The starting design was a 73-residue minibinder that rested its third and fourth helices against a 4Fe-4S single cluster protein from the Terrabacteria group.

Target sequence: MSAGGTALHVDWTRCRGRGLCTELFAERLARDEWGYPIARDGSGTRDVPVLPGERDAAADAVAMCPLQALRLVER

Starting binder sequence: PSPDDIIRLVANGDEDRARRLAEENRDELEDAIEKSAKEIRRLKLAGESARKIARAKRIGFMLVRIMREIMAQ

All structures here were modeled, so every effect on binding is a prediction rather than a measurement. Target residues are always labeled as such, and all others belong to the binder.

Along helix 3, E30 and E34 formed salt bridges with target R18, A37 and I40 lay against target L24, and K38 and R41 met target E23. K44, together with K57 of helix 4, paired with target D56 and D60. Further along helix 4, F61, V64, M67, R68 and M71 covered the largely nonpolar stretch from target A63 to Q68. This design was the first incumbent, the best so far against which a variant was judged.

S36->A: predicted binding held steady versus the incumbent. Serine and alanine at this helix 3 position both only grazed target M64, so the hydroxyl apparently contributed little. The mutation was not kept.

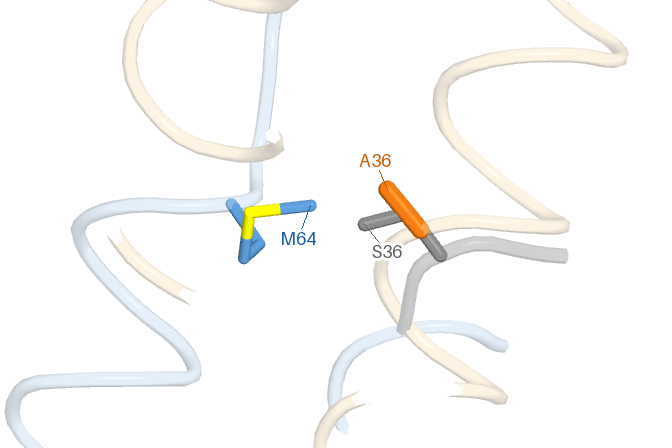
S36->A beside target M64, with the old side chain in gray, the new one in orange and the target in blue. These views use one predicted model apiece and draw its polar contacts as dashes; the text goes by what most predictions agree on, which may be fewer bonds.

Against the target, the M67->L form performed on a par with the incumbent in the models. Leucine leaned on target P66 as methionine had, exchanging one nonpolar contact for another, and methionine stayed.

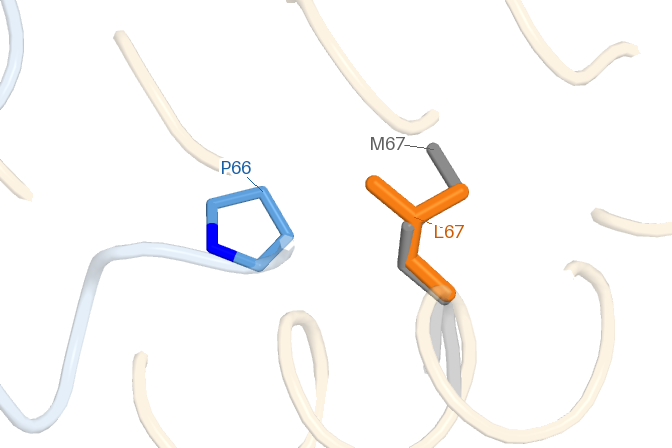
M67->L with target P66.

The A37->Y mutant was expected to bind less avidly than the incumbent. Alanine had sat against target L24, whereas the tyrosine variant could not be placed reliably on the target. A large ring probably lacked room there, and alanine was retained.

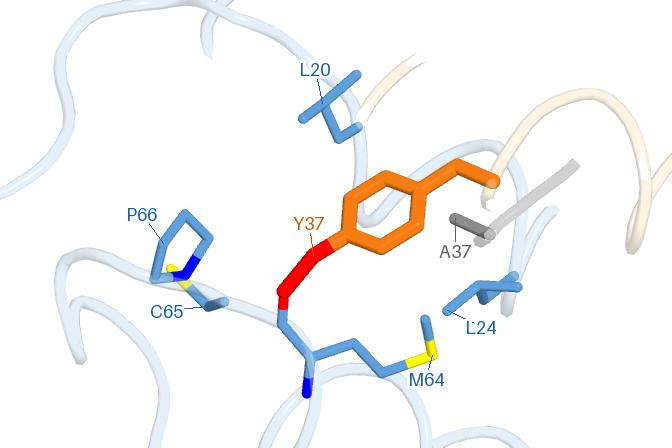
A37->Y with target L20, L24, M64, C65 and P66.

Versus the incumbent, the E34->Q variant was predicted to be an equally good binder. The neutral amide gave up the salt bridge to target R18 but still touched target L20. Meanwhile I33 reached target L20 and M71 reached target P66, perhaps offsetting the loss. The incumbent stood.

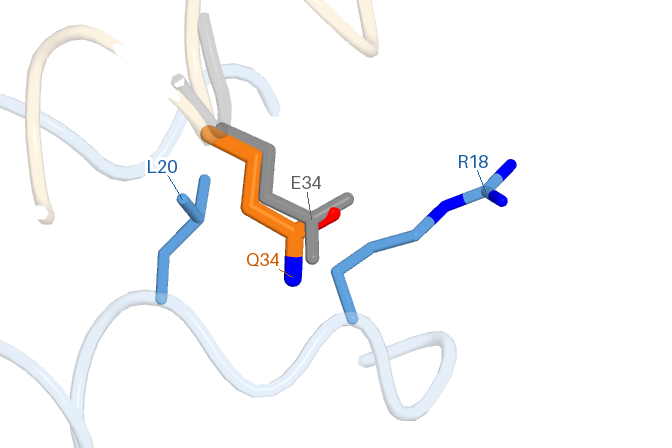
E34->Q with target R18 and L20.

When R68->E was introduced, the computed verdict for binding was no change. Arginine had hydrogen-bonded to the backbone of target C65 and lain against target P66 and Q68, all of which glutamate merely brushed. Those contacts seemed dispensable here, although arginine remained.

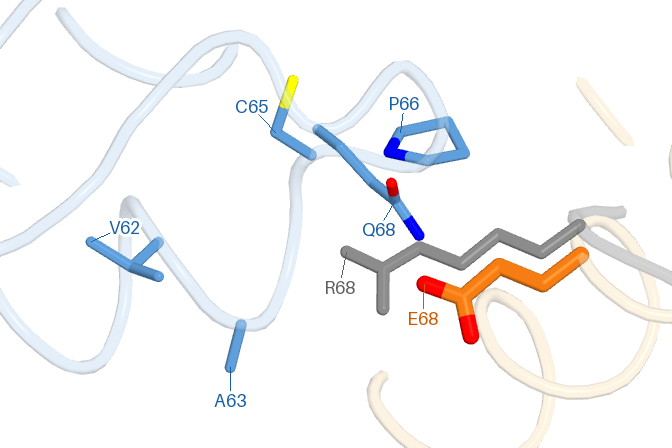
R68->E with target V62, A63, C65, P66 and Q68.

D31->N: modeled binding stayed level with the incumbent. This helix 3 aspartate had only skimmed target R18, and asparagine made no lasting contact, suggesting that the charge was too peripheral to matter. The mutation was dropped.

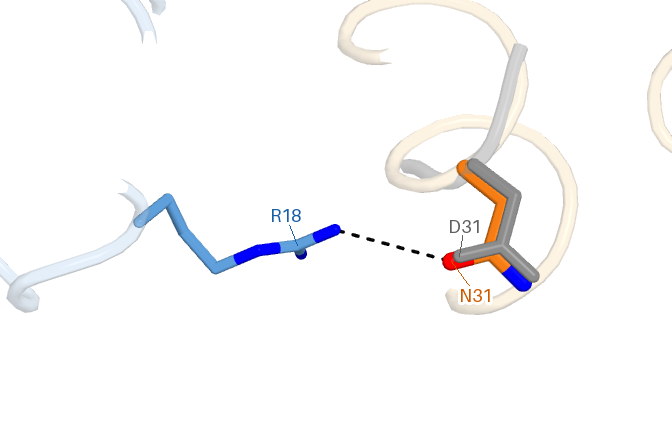
D31->N with target R18.

Against the target, the I33->L + E34->M form was predicted to perform better than the incumbent. Isoleucine had hardly reached target L20 and M64, but leucine settled against target L20. Methionine surrendered the salt bridge to target R18 and covered target G19 as well as L20, while M71 gained contact with target P66. Better burial of the target leucine plausibly outweighed the lost charge pair, though this variant could not divide the credit. Both mutations entered the new incumbent.

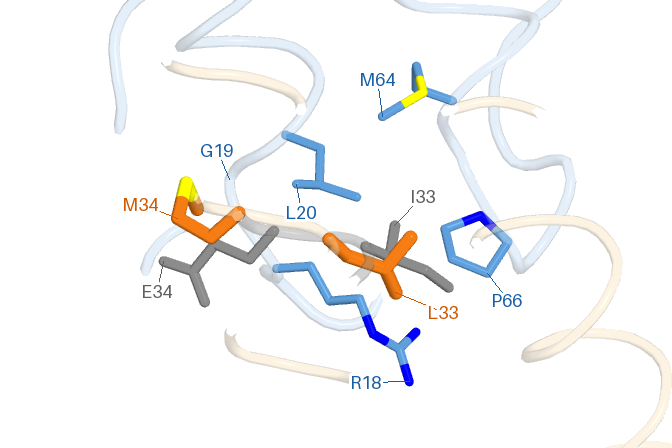
I33->L + E34->M with target R18, G19, L20, M64 and P66.

The N25->S + V64->T mutant was expected to bind just as the incumbent did. Position 25 lay in a loop and held no contact with either residue. Threonine, close to valine in shape, kept the contact with target M64 and added target P66, so a small polar group appeared tolerable. Neither mutation was carried forward.

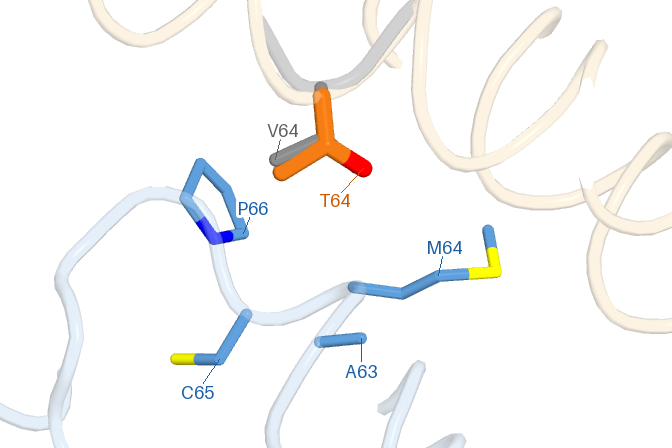
V64->T with target A63, M64, C65 and P66.

Versus the incumbent, the K38->N + V64->W variant was predicted to be by far the weaker binder. K38 had rested on target E23 and V64 on target M64, but the variant yielded no trustworthy bound arrangement. Crowding by tryptophan was a likely cause, although the loss of lysine could also have contributed. Both were discarded.

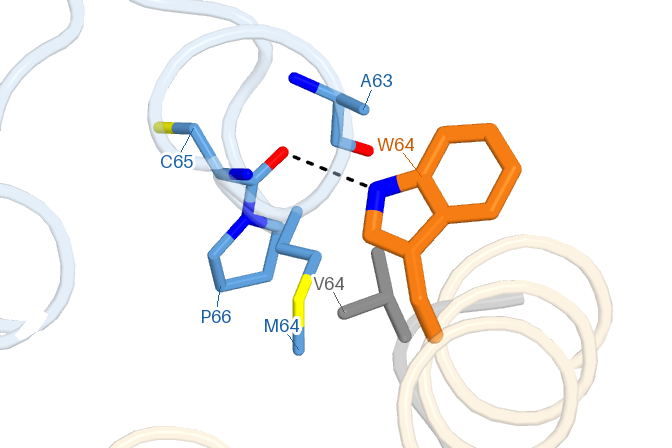
V64->W with target A63, M64, C65 and P66.

With K52->E introduced, the forecast for binding was no change. Neither residue at this helix 4 position engaged the target, which probably explained why even a charge reversal went unnoticed. Lysine stayed.

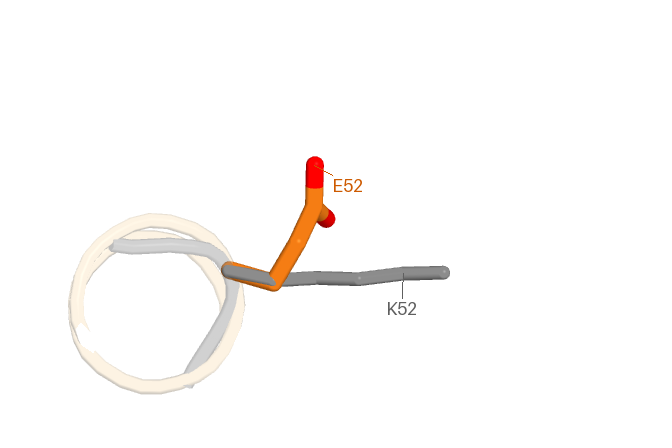
K52->E, with no target residue near enough to be drawn.

E30->W + V64->I: predicted binding deteriorated versus the incumbent. Tryptophan replaced the salt bridge to target R18 with packing across target R18, P66 and L67. Isoleucine touched target P66 in addition to target M64, while M71 lost its hold on that proline. The bulky ring may have disturbed the fit, but the two mutations were not separated. Despite their new contacts, neither was kept.

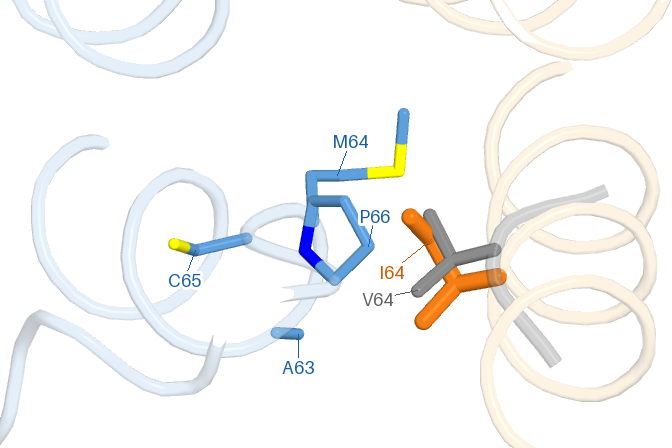
V64->I with target A63, M64, C65 and P66.

Against the target, the M34->E + S36->A form performed worse than the incumbent in the models. The restored glutamate still touched target L20, but it sat near the like charge of target E23 without regaining its salt bridge. L33 slipped off target L20, M71 left target P66, and position 36 lost its faint contact with target M64. Since S36->A alone had been neutral in the starting design, losing methionine was the likelier cause. M34 and S36 remained.

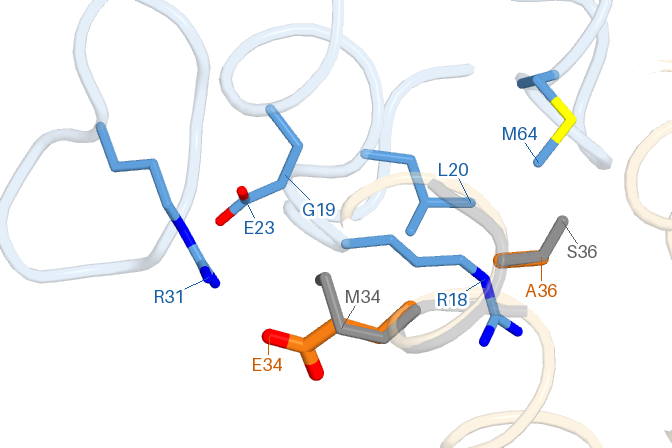
M34->E + S36->A with target R18, G19, L20, E23, R31 and M64.

The K38->I + F61->L mutant was expected to bind about as avidly as the incumbent. Isoleucine lay against target E23 as lysine had, suggesting that this contact did not require a positive charge. Leucine kept the phenylalanine's contact with target A63 but fell short of target M64. The pair was set aside.

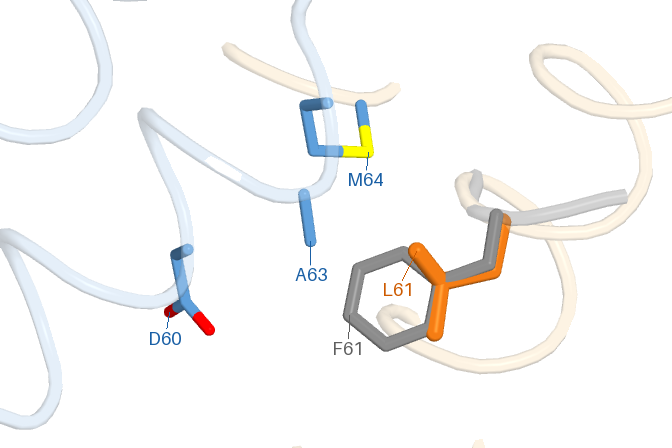
F61->L with target D60, A63 and M64.

Versus the incumbent, the E30->A + K44->R variant was computed to be an equally good binder. Alanine lost the salt bridge to target R18 and scarcely reached it. Arginine paired only with target D60, and K57 also let go of target D56. These bridges may have been worth little, as often happens when water competes for exposed charges. The incumbent was unchanged.

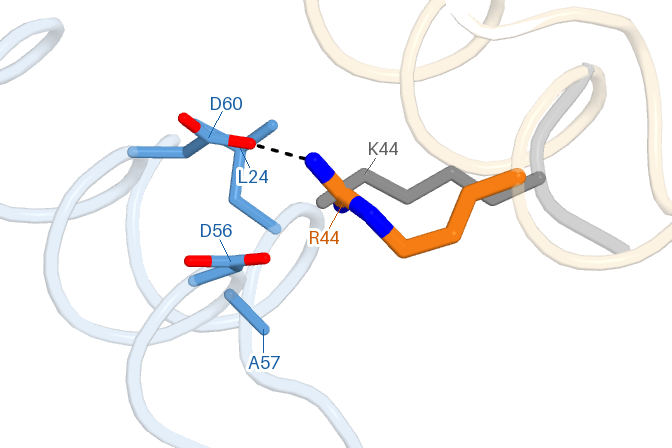
K44->R with target L24, D56, A57 and D60.

When M67->E was introduced, the predicted verdict for binding was a large improvement. Methionine had rested on target P66, whereas glutamate formed a salt bridge with target R18, so helices 3 and 4 both engaged that arginine. R68 gained a hydrogen bond to the backbone of target A63, although M71 lost contact with target L67. Leucine here had earlier changed little, which pointed to the new charge pair, and perhaps the accompanying shift in fit, as the source of the gain. This variant became the incumbent.

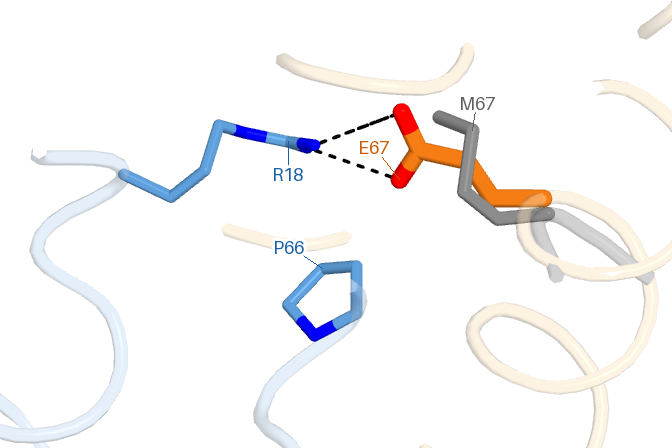
M67->E with target R18 and P66.

K57->F: computed binding weakened versus the incumbent. Phenylalanine lay against target D60 and M64 but could not replace lysine's salt bridges to target D56 and D60. New contacts from L33 to target P66 and from I40 to target M64 did not make up the difference. Covering a carboxylate with a nonpolar ring while removing its partner was probably costly, and lysine was retained.

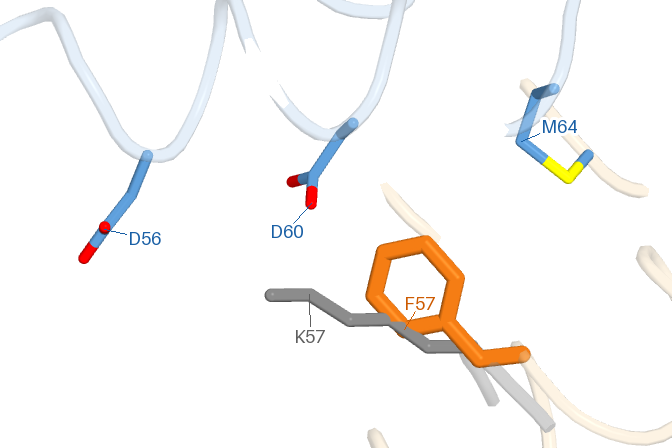
K57->F with target D56, D60 and M64.

Against the target, the V64->L form was predicted to perform on a par with the incumbent. Leucine kept target M64 and added target P66, while A37 reached target L20 and I40 reached target M64. In exchange, R68 and M71 lost target P66, and R68 lost its hydrogen bond to target A63. Gains and losses seemed to cancel, and valine stayed.

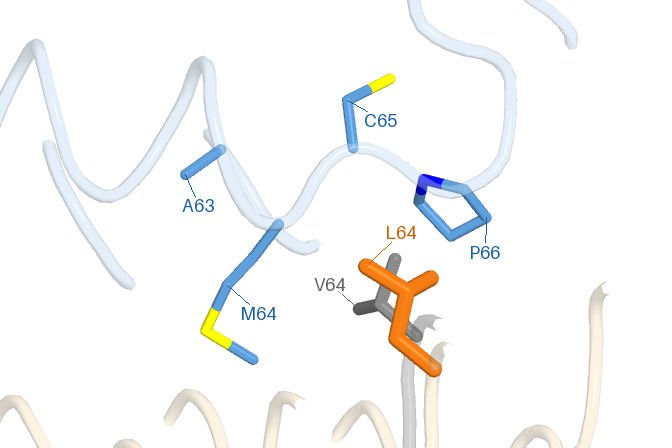
V64->L with target A63, M64, C65 and P66.

The best design overall carried I33->L + E34->M + M67->E. It was predicted to bind far better than the starting design, and its interface was modeled with confidence.

Final binder sequence: PSPDDIIRLVANGDEDRARRLAEENRDELEDALMKSAKEIRRLKLAGESARKIARAKRIGFMLVRIEREIMAQ

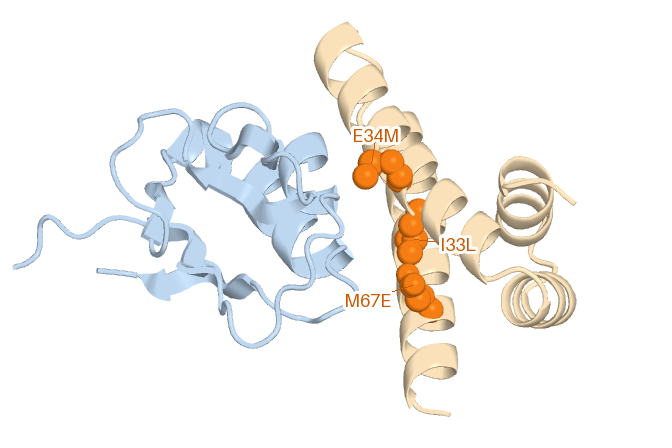
The final complex, with the target in pale blue, the binder in pale orange and the side chains that differ from the start as orange spheres.

For this target, the predictions favored a nonpolar center flanked by complementary charges. L33 and M34 covered the patch around target L20, A37 and I40 met target L24, and F61, V64 and M71 lay over target A63, M64 and P66. On one flank, an acidic side chain at position 67 facing target R18 gave the clearest gain. On the other, lysine at position 57 suited target D56 and D60, with a basic residue at position 44 alongside it. Position 64 accepted modest side chains such as valine, threonine and leucine, and positions 31, 36, 52 and 68 tolerated the single mutations tried. The predictions disfavored tyrosine in place of the small A37, an aromatic ring at position 57 and, less certainly because they came with other mutations, glutamate at position 34 and tryptophan at position 30 or 64.